Mutating an antibody Fv against a streptococcal OsmC family protein

A phenylalanine on a helix marks this site on a Streptococcus OsmC family protein. Both chains of the starting antibody pack against it, and several lysines and arginines lie nearby.

Target sequence: MYQSQIKGDKLYHATSVGYGQAVETFGDTQEGETPMSLLVIALGSCVTMCIQGYYKRYEKKETVQTELAISYDEGHFEFVIEIADDLTEQKKEAILGYVNQFCRVKALLREDLTFTYKLVEKSKVSE

Starting Fv: VH: EVKLEESGGGLVQPGGSMKLSCVASGITFDWYLMSWVRQSPEKGLEWVAEIKIEPQNYATHYAASVKGRFTISRDDSKSSVYLQMNNLRPEDTGIYYCTTRDMFLGILDYWGQGTSLTVSS VL: DIVLTQSPASLAVSLGQRATISCRASESVLAEKINFLNWFQQRPGQPPKLLIYAASQLESGVPARFSGSGSGTDFSLNIHPMEEDDTAMYFCQQSRRLPLTFGGGTKLEIK

Modelled complex:
């Protein structure tokens, strides 16, 4: 079960209290996060955590450095995902299969949405 | 290599107390939920208690059969989890396993070898 | 609490044959398209070892002769072909809701 309290005080402004620090939302991205930008963040975060889960489960790594860029426009989500690892096509398919199976936020979205994923190797920084 | 090593079991009389310890190695301990699971011939495998991590204020949860008698705690600086067991009963007899629990899928991933507790007159 | 009922309690299977173990949950363990139902193997004198998670996914290092199926409330563990090393206790376990619960176990032996 997920619960939150949402308070409104001004036009197109809301403040939430839930499981951590308060989250503030606005009606326009020039002011800050919006309900739509939080949905994009929630999906991007879920995909990131699924990738972390893949590495823990199948690579036995507690950490993996990732950087994820996500955009949404007119029913389409686009992901560009940098992972600090050697990425064969076979491993990319395994990672995306895990994401598709275990991303709970994605499971709540409309089925007619489309998704593209570009997984690329990130330079390993260990200097 | 991940290792969970339990200790502190033994023979104790009904109404007595015992403290179990578990030391973890090979993991970043303060990233894991820690649980105790016990096993007996009569009841099989039974989840006993869980303690969460610091961002969750180390919240604790207990099986109804032990609530009020058992206290789970952890010391992240020692990579250790503990189970203080008070007012022990014969039905608490069994092997006690220390386990990690994955927050994402809820899987009991790593298990220790277990420590035996016998509560008998 | 979610009660898990395993059947049979004991099963003897000839080498090379198929073993099937059933697990039924008193409530659905399905949420957000994930079945929070796992299978463990326990050999004598050892702790439980994860075999299958999310009803059907093999844990890393588990042989492909193990498979899981089912959804919601009804689940099966299948072992084919049966090998001598598969003699053990098998438990289903749910992680949908606290308290975590286990099935009563199935003792699997070579016939």
């Amino acid at each position: 079960m997920y619960q939150s309290q949402i308070k409104g005080d001004k036009l197109y402004h809301a403040t939430s209290v839930g499981y951590g620090q308060a989250v503030e939302t606005f009606g326009d991205t020039q002011e800050g996060e919006t309900p739509m930008s939080l949905l994009v963040i929630a999906l991007g975060s879920c995909v990131t955590m699924c990738i972390q889960g893949y590495y823990k489960r199948y690579e036995k790594k507690e950490t993996v450095q990732t950087e994820l860029a996500i955009s949404y426009d007119e029913g389409h989500f686009e992901f560009v995902i940098e992972i600090a690892d050697d990425l064969t096509e076979q491993k990319k398919e395994a990672i995306l299969g895990y994401v598709n199976q275990f991303c709970r936020v994605k499971a709540l979205l409309r089925e007619d949405l489309t998704f593209t994923y570009k997984l690329v190797e990130k330079s390993k920084v260990s200097e | 290599e991940v290792k969970l090593e339990e200790s502190g079991g033994g023979l104790v009389q009904p109404g007595g107390s015992m403290k179990l310890s578990c030391v973890a190695s090979g993991i970043t301990f303060d990233w894991y939920l820690m649980s105790w699971v016990r096993q007996s011939p009569e009841k099989g495998l039974e989840w006993v208690a869980e303690i969460k991590i610091e961002p969750q204020n180390y919240a604790t949860h207990y099986a109804a059969s032990v609530k009020g008698r058992f206290t789970i705690s952890r010391d992240d600086s020692k990579s250790s989890v503990y189970l203080q067991m008070n007012n022990l009963r014969p039905e608490d007899t069994g092997i006690y396993y220390c386990t990690t629990r994955d927050m994402f899928l809820g899987i009991l991933d790593y298990w220790g070898q277990g420590t035996s507790l016998t509560v008998s007159s | 609490d979610i009660v898990l009922t395993q059947s049979p309690a004991s099963l003897a299977v000839s080498l090379g044959q198929r073993a099937t173990i059933s697990c039924r949950a008193s409530e659905s363990v399905l949420a957000e398209k994930i079945n929070f139902l796992n299978w463990f193997q326990q050999r004598p004198g050892q702790p439980p070892k994860l075999l299958i998670y999310a009803a059907s996914q093999l844990e890393s290092g588990v042989p492909a002769r193990f498979s899981g199926s089912g959804s919601g409330t009804d689940f099966s563990l299948n072992i084919h072909p049966m090998e001598e090393d598969d003699t053990a206790m098998y438990f289903c376990q749910q992680s949908r809701r606290l308290p975590l619960t286990f099935g009563g176990g199935t003792k699997l032996e070579i016939k």

Every structure and outcome here is computed, with nothing measured at the bench. H: and L: mark heavy- and light-chain residues, and target residues have no prefix. Numbering runs sequentially along each chain, without an antibody numbering scheme. Each mutant is built on the current lead, initially the starting Fv, and compared with it.

1. In H:W31L/K52G/F104M/G106Y, the original H:Trp31 packs against Glu62 and Thr63, and H:Phe104 against Met49 and Cys50. H:Lys52 and H:Gly106 have no stable partners. The predicted effect is favorable for binding, and all four mutations enter the lead. H:Leu31 keeps Glu62, H:Met104 keeps Cys50, and H:Tyr106 gains a hydrogen bond to Arg104. That bond may help, though its contribution is not isolated.

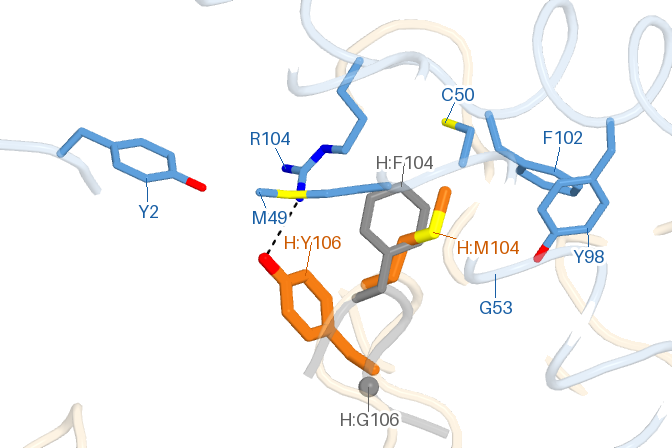
H:F104M/G106Y near Met49, Cys50 and Arg104, with old side chains gray, new ones orange and target residues blue. Each close-up shows one of several predicted models, with close polar atoms joined by dashes; only those that persist from model to model count as bonds in the text.

2. L:E32Q/K33Q/E59W/S60E replaces L:Glu32, which pairs with Arg104 and touches Leu108; L:Lys33, which pairs with Glu111 and touches Ala107; and L:Glu59, which pairs with Arg57 and Lys60. L:Ser60 only grazes the target. Binding-wise, the mutant is predicted to be severely impaired. It cannot be placed reliably, probably because so many complementary charges disappear together.

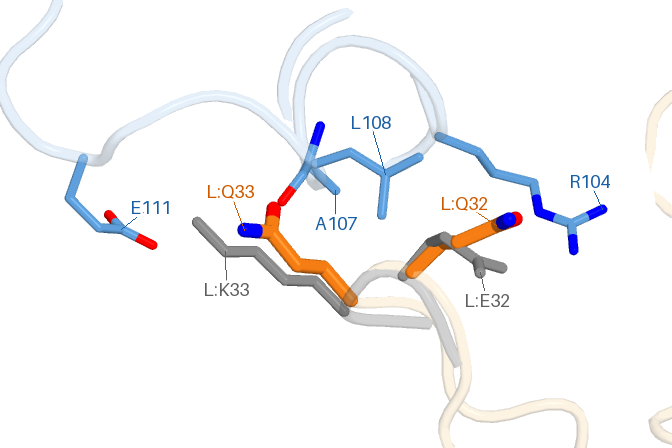
L:E32Q/K33Q, overlaid on the earlier design's pose, near Arg104, Ala107, Leu108 and Glu111.

3. H:I53L/R101I/M103Q with L:Q57E changes three heavy-chain residues that lack steady contacts, plus L:Gln57, which rests on Gln101. The set is a predicted gain for binding and is carried forward. L:Glu57 adds a hydrogen bond to Gln101, while H:Tyr106 loses its bond to Arg104. Removing an arginine and adding a glutamate may also suit this positively charged surface.

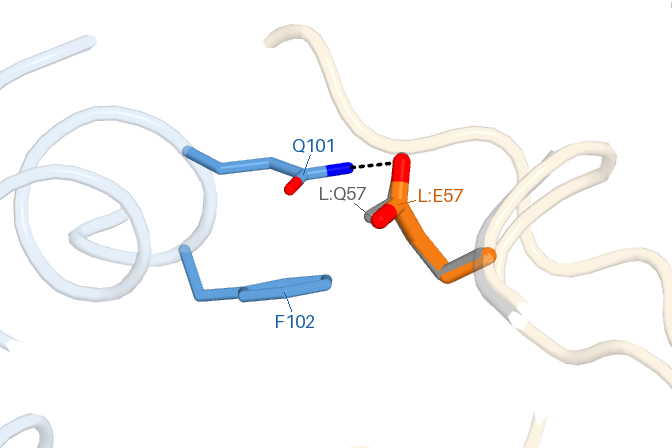
L:Q57E beside Gln101 and Phe102.

4. H:L31H/I107V with L:E32D/E57F alters H:Leu31 on Glu62, H:Ile107 at the edge of Arg57, L:Glu32 on Arg104 and Leu108, and L:Glu57 on Gln101. The computed effect is roughly neutral, so the lead stays. The shorter L:Asp32 keeps the salt bridge but misses Leu108, and H:His31 loses steady contact. L:Phe57 trades a hydrogen bond for packing on Phe102, so gains and losses may cancel.

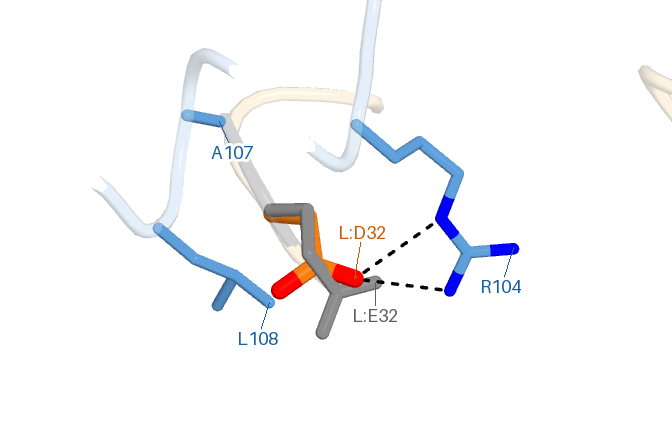
L:E32D beside Arg104, Ala107 and Leu108.

5. H:T28S/I107P/D109V with L:Y53L replaces H:Thr28, hydrogen-bonded to Glu62; H:Ile107, grazing Arg57; and H:Asp109, paired with Lys56 and Arg57. The framework residue L:Tyr53 touches Arg57 and Phe102 and bonds to Tyr58. Predicted binding is greatly impaired. H:Ser28 preserves its bonds, but H:Pro107 and H:Val109 find no partners, and L:Leu53 retains only Arg57. Losing both the acid and the aromatic ring around Arg57 is a likely cause.

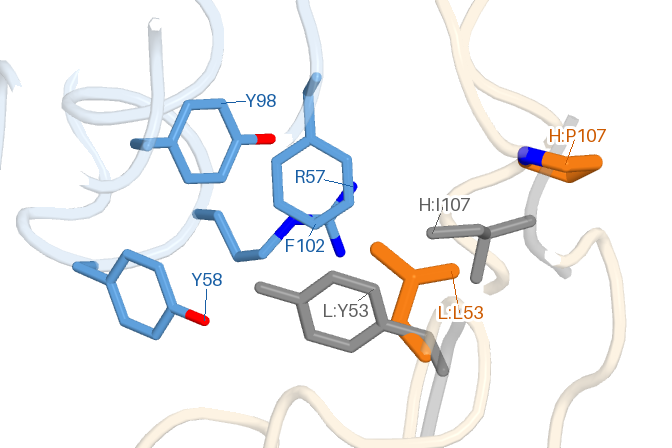
L:Y53L and H:I107P near Arg57, Tyr58 and Phe102.

6. H:D109E with L:E57T lengthens the acid paired with Lys56 and Arg57 and shortens the residue bonded to Gln101. In the model, this is a gain for binding, and both mutations join the lead. H:Glu109 keeps its salt bridges and L:Thr57 its hydrogen bond. Lys56 gains hydrogen bonds from H:Tyr32 and H:Tyr110 but releases H:Asp102, and L:Tyr53 loses its bond to Tyr58. The longer acid may position Lys56 better, although either mutation could be responsible.

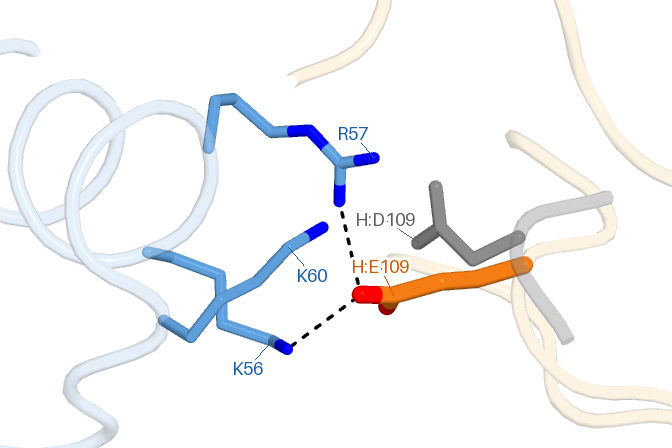
H:D109E beside Lys56, Arg57 and Lys60.

7. H:I27V/Y32K changes H:Ile27, which brushes Glu62, and H:Tyr32, which packs against and hydrogen-bonds to both Lys56 and Glu62. The predicted effect is unfavorable for binding. H:Lys32 forms a salt bridge with Glu62 but sits close to Lys56, where like charges probably repel. H:Val27 loses touch, and neighboring contacts with Glu62 also slip.

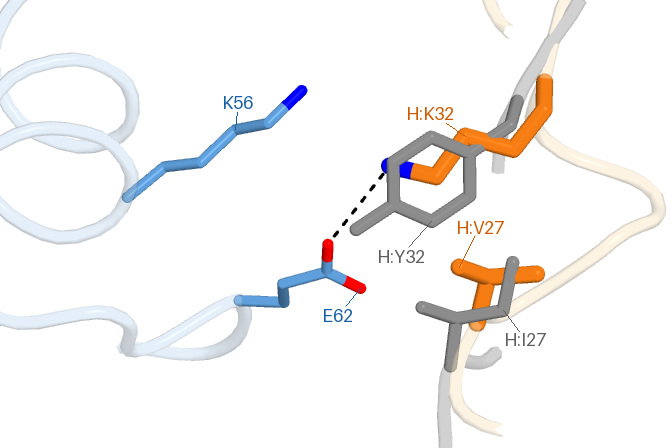
H:Y32K/I27V beside Lys56 and Glu62.

8. H:Y32D/L105V replaces the same bridging tyrosine and H:Leu105, which lies on Phe102. Binding-wise, the mutant is expected to be badly impaired. H:Val105 still reaches Phe102, while H:Asp32 pairs with Lys56 and abandons Glu62. Between opposite charges, a neutral ring that engages both seems preferable to a charge that suits only one.

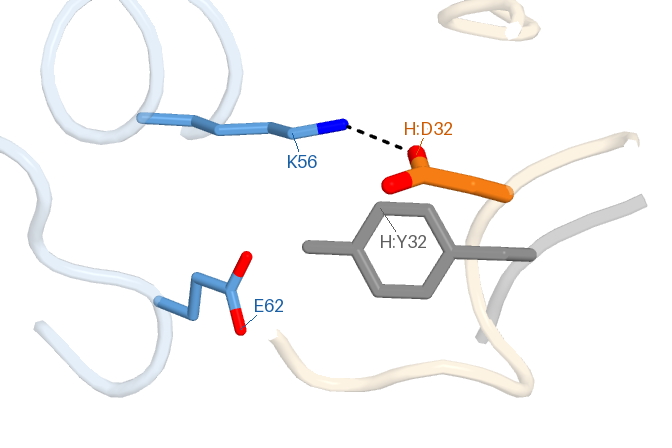
H:Y32D beside Lys56 and Glu62.

9. H:I27Y/L31I/Y32E/E109R changes three residues around Glu62, including the tyrosine shared with Lys56, and reverses the charge paired with Lys56 and Arg57. The model reads this as a large loss for binding. No trustworthy pose emerges, so any explanation is tentative. H:Arg109 would face basic residues, and H:Glu32 would put an acid near Glu62.

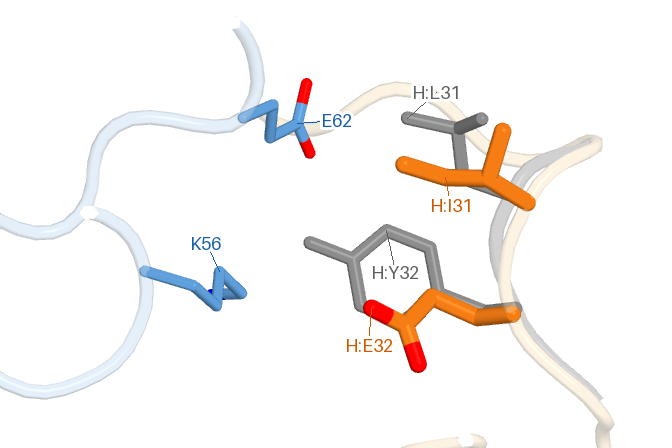
H:Y32E/L31I, overlaid on the earlier design's pose, near Lys56 and Glu62.

10. H:T28R/L105M with L:I34V/A54L alters the threonine bonded to Glu62 and three residues touching Phe102, of which L:Ile34 also meets Arg104. The computed effect is unfavorable for binding. All three replacements still touch Phe102, and H:Met105 adds Tyr98. H:Arg28 keeps the backbone bond to Glu62 but lacks the side-chain bond. Contacts also lapse at H:Leu31, H:Tyr32 and H:Met104, suggesting a shifted fit with no clear single cause.

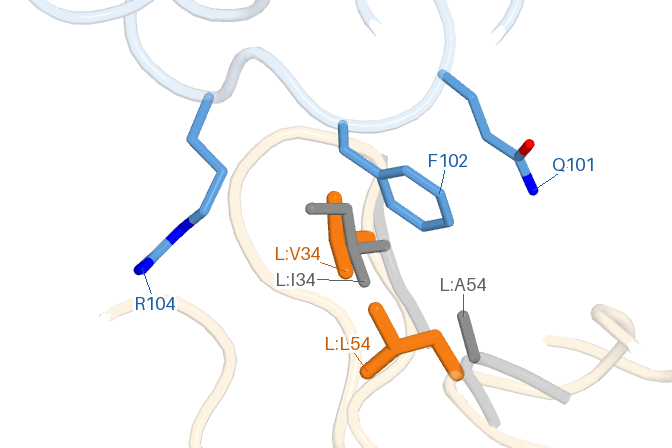
L:I34V/A54L beside Gln101, Phe102 and Arg104.

11. H:I27L/L105V with L:F36R/A54D changes H:Ile27 near Glu62, H:Leu105 and L:Ala54 on Phe102, and L:Phe36 on Arg104. Predicted binding is sharply impaired. The model settles on no dependable arrangement. Plausibly, L:Arg36 repels Arg104, and L:Asp54 pays to shed water against the nonpolar Phe102.

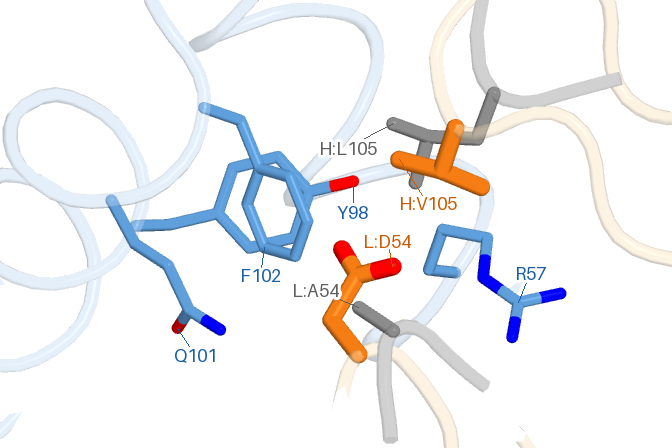
H:L105V and L:A54D near Tyr98, Gln101 and Phe102.

12. H:L31H with L:A31W/Y53L/E59D replaces H:Leu31 on Glu62, L:Ala31 grazing Arg104, L:Tyr53 on Arg57 and Phe102, and L:Glu59 paired with Arg57 and Lys60. This amounts to a predicted loss for binding. L:Trp31 packs against Arg104 and L:Leu53 keeps both partners. However, L:Asp59 misses Lys60, H:His31 disengages, and H:Tyr32 leaves Lys56. These losses apparently outweigh the added packing.

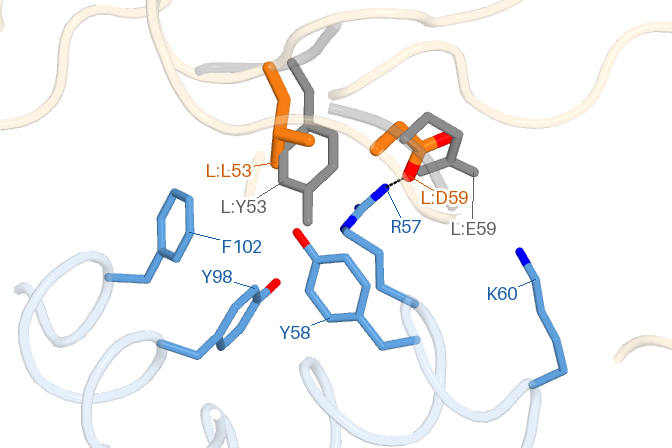
L:Y53L/E59D near Arg57, Lys60 and Phe102.

13. H:E109Q with L:S60L neutralizes the acid serving Lys56 and Arg57 and enlarges a serine that skims Arg57, Tyr58 and Lys60. The modelled effect is strongly unfavorable for binding. H:Gln109 offers only hydrogen bonds, and Lys56 loses its bonds to H:Tyr32 and H:Tyr110, though it regains H:Asp102. L:Leu60 packs on Tyr58 and Lys60, while L:Glu59 loses Lys60. Since glutamine resembles glutamate in shape, the missing charge is a strong suspect, but the leucine may contribute.

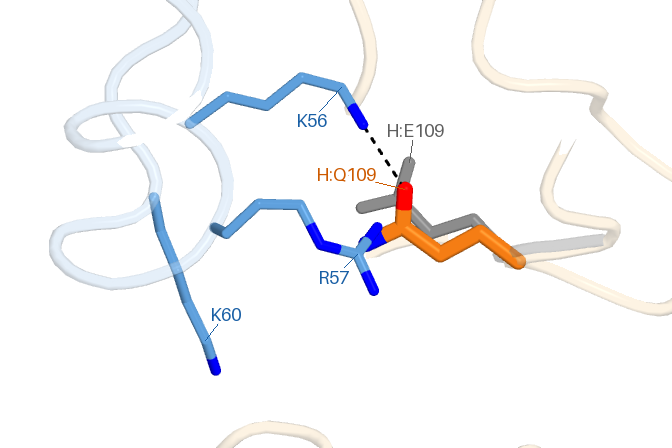
H:E109Q beside Lys56, Arg57 and Lys60.

14. H:L31I/Y32F changes the leucine on Glu62 to its isomer and removes the tyrosine hydroxyl that bonds to Lys56 and Glu62. Binding-wise, the mutant is predicted to be impaired. Both new residues keep their packing, but H:Phe32 cannot make those hydrogen bonds, and H:Tyr110 also releases Lys56. The hydroxyl therefore appears useful, although it is not tested alone.

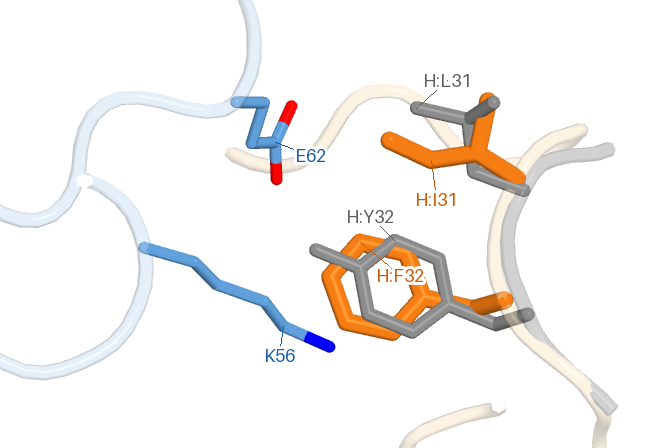
H:Y32F/L31I beside Lys56 and Glu62.

The best design is mutant 6, which carries H:W31L/K52G/I53L/R101I/M103Q/F104M/G106Y/D109E and L:Q57T. Its predicted binding is far better than that of the starting Fv, and its interface is modelled with confidence.

Final Fv: VH: EVKLEESGGGLVQPGGSMKLSCVASGITFDLYLMSWVRQSPEKGLEWVAEIGLEPQNYATHYAASVKGRFTISRDDSKSSVYLQMNNLRPEDTGIYYCTTIDQMLYILEYWGQGTSLTVSS VL: DIVLTQSPASLAVSLGQRATISCRASESVLAEKINFLNWFQQRPGQPPKLLIYAASTLESGVPARFSGSGSGTDFSLNIHPMEEDDTAMYFCQQSRRLPLTFGGGTKLEIK

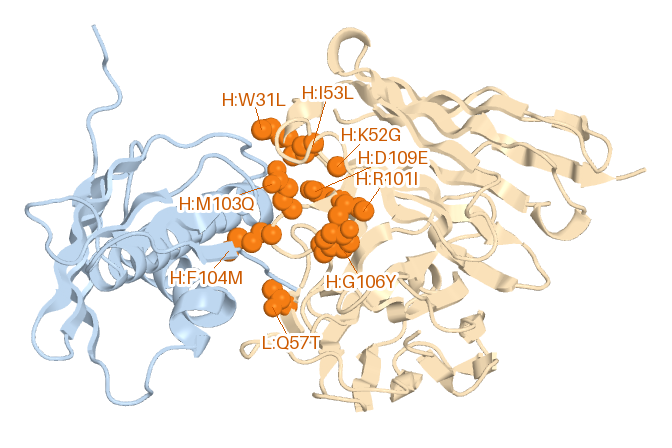
The final complex, with the target pale blue, the binder pale orange and side chains that differ from the start as orange spheres.

For this target, the predictions favor acids facing the basic residues: H:Glu109 for Lys56 and Arg57, L:Glu59 for Arg57 and Lys60, and L:Glu32 for Arg104, where aspartate also seems tolerated. They favor tyrosine at H:32, linking Lys56 and Glu62, supported by hydrogen bonds from H:Thr28 to Glu62 and H:Tyr110 to Lys56.

Phe102 appears to want nonpolar packing, supplied by H:Leu105, L:Ile34, L:Tyr53 and L:Ala54. H:Met104 covers Met49 and Cys50, L:Phe36 lies against Arg104, and L:57 accepts varied side chains beside Gln101.

Because the mutations come in groups, individual assignments remain inferences. The predictions argue against neutralizing or reversing the key acids, putting either charge at H:32, placing charges against Phe102's ring or a positive one beside Arg104, and adding bulk at the expense of existing polar contacts.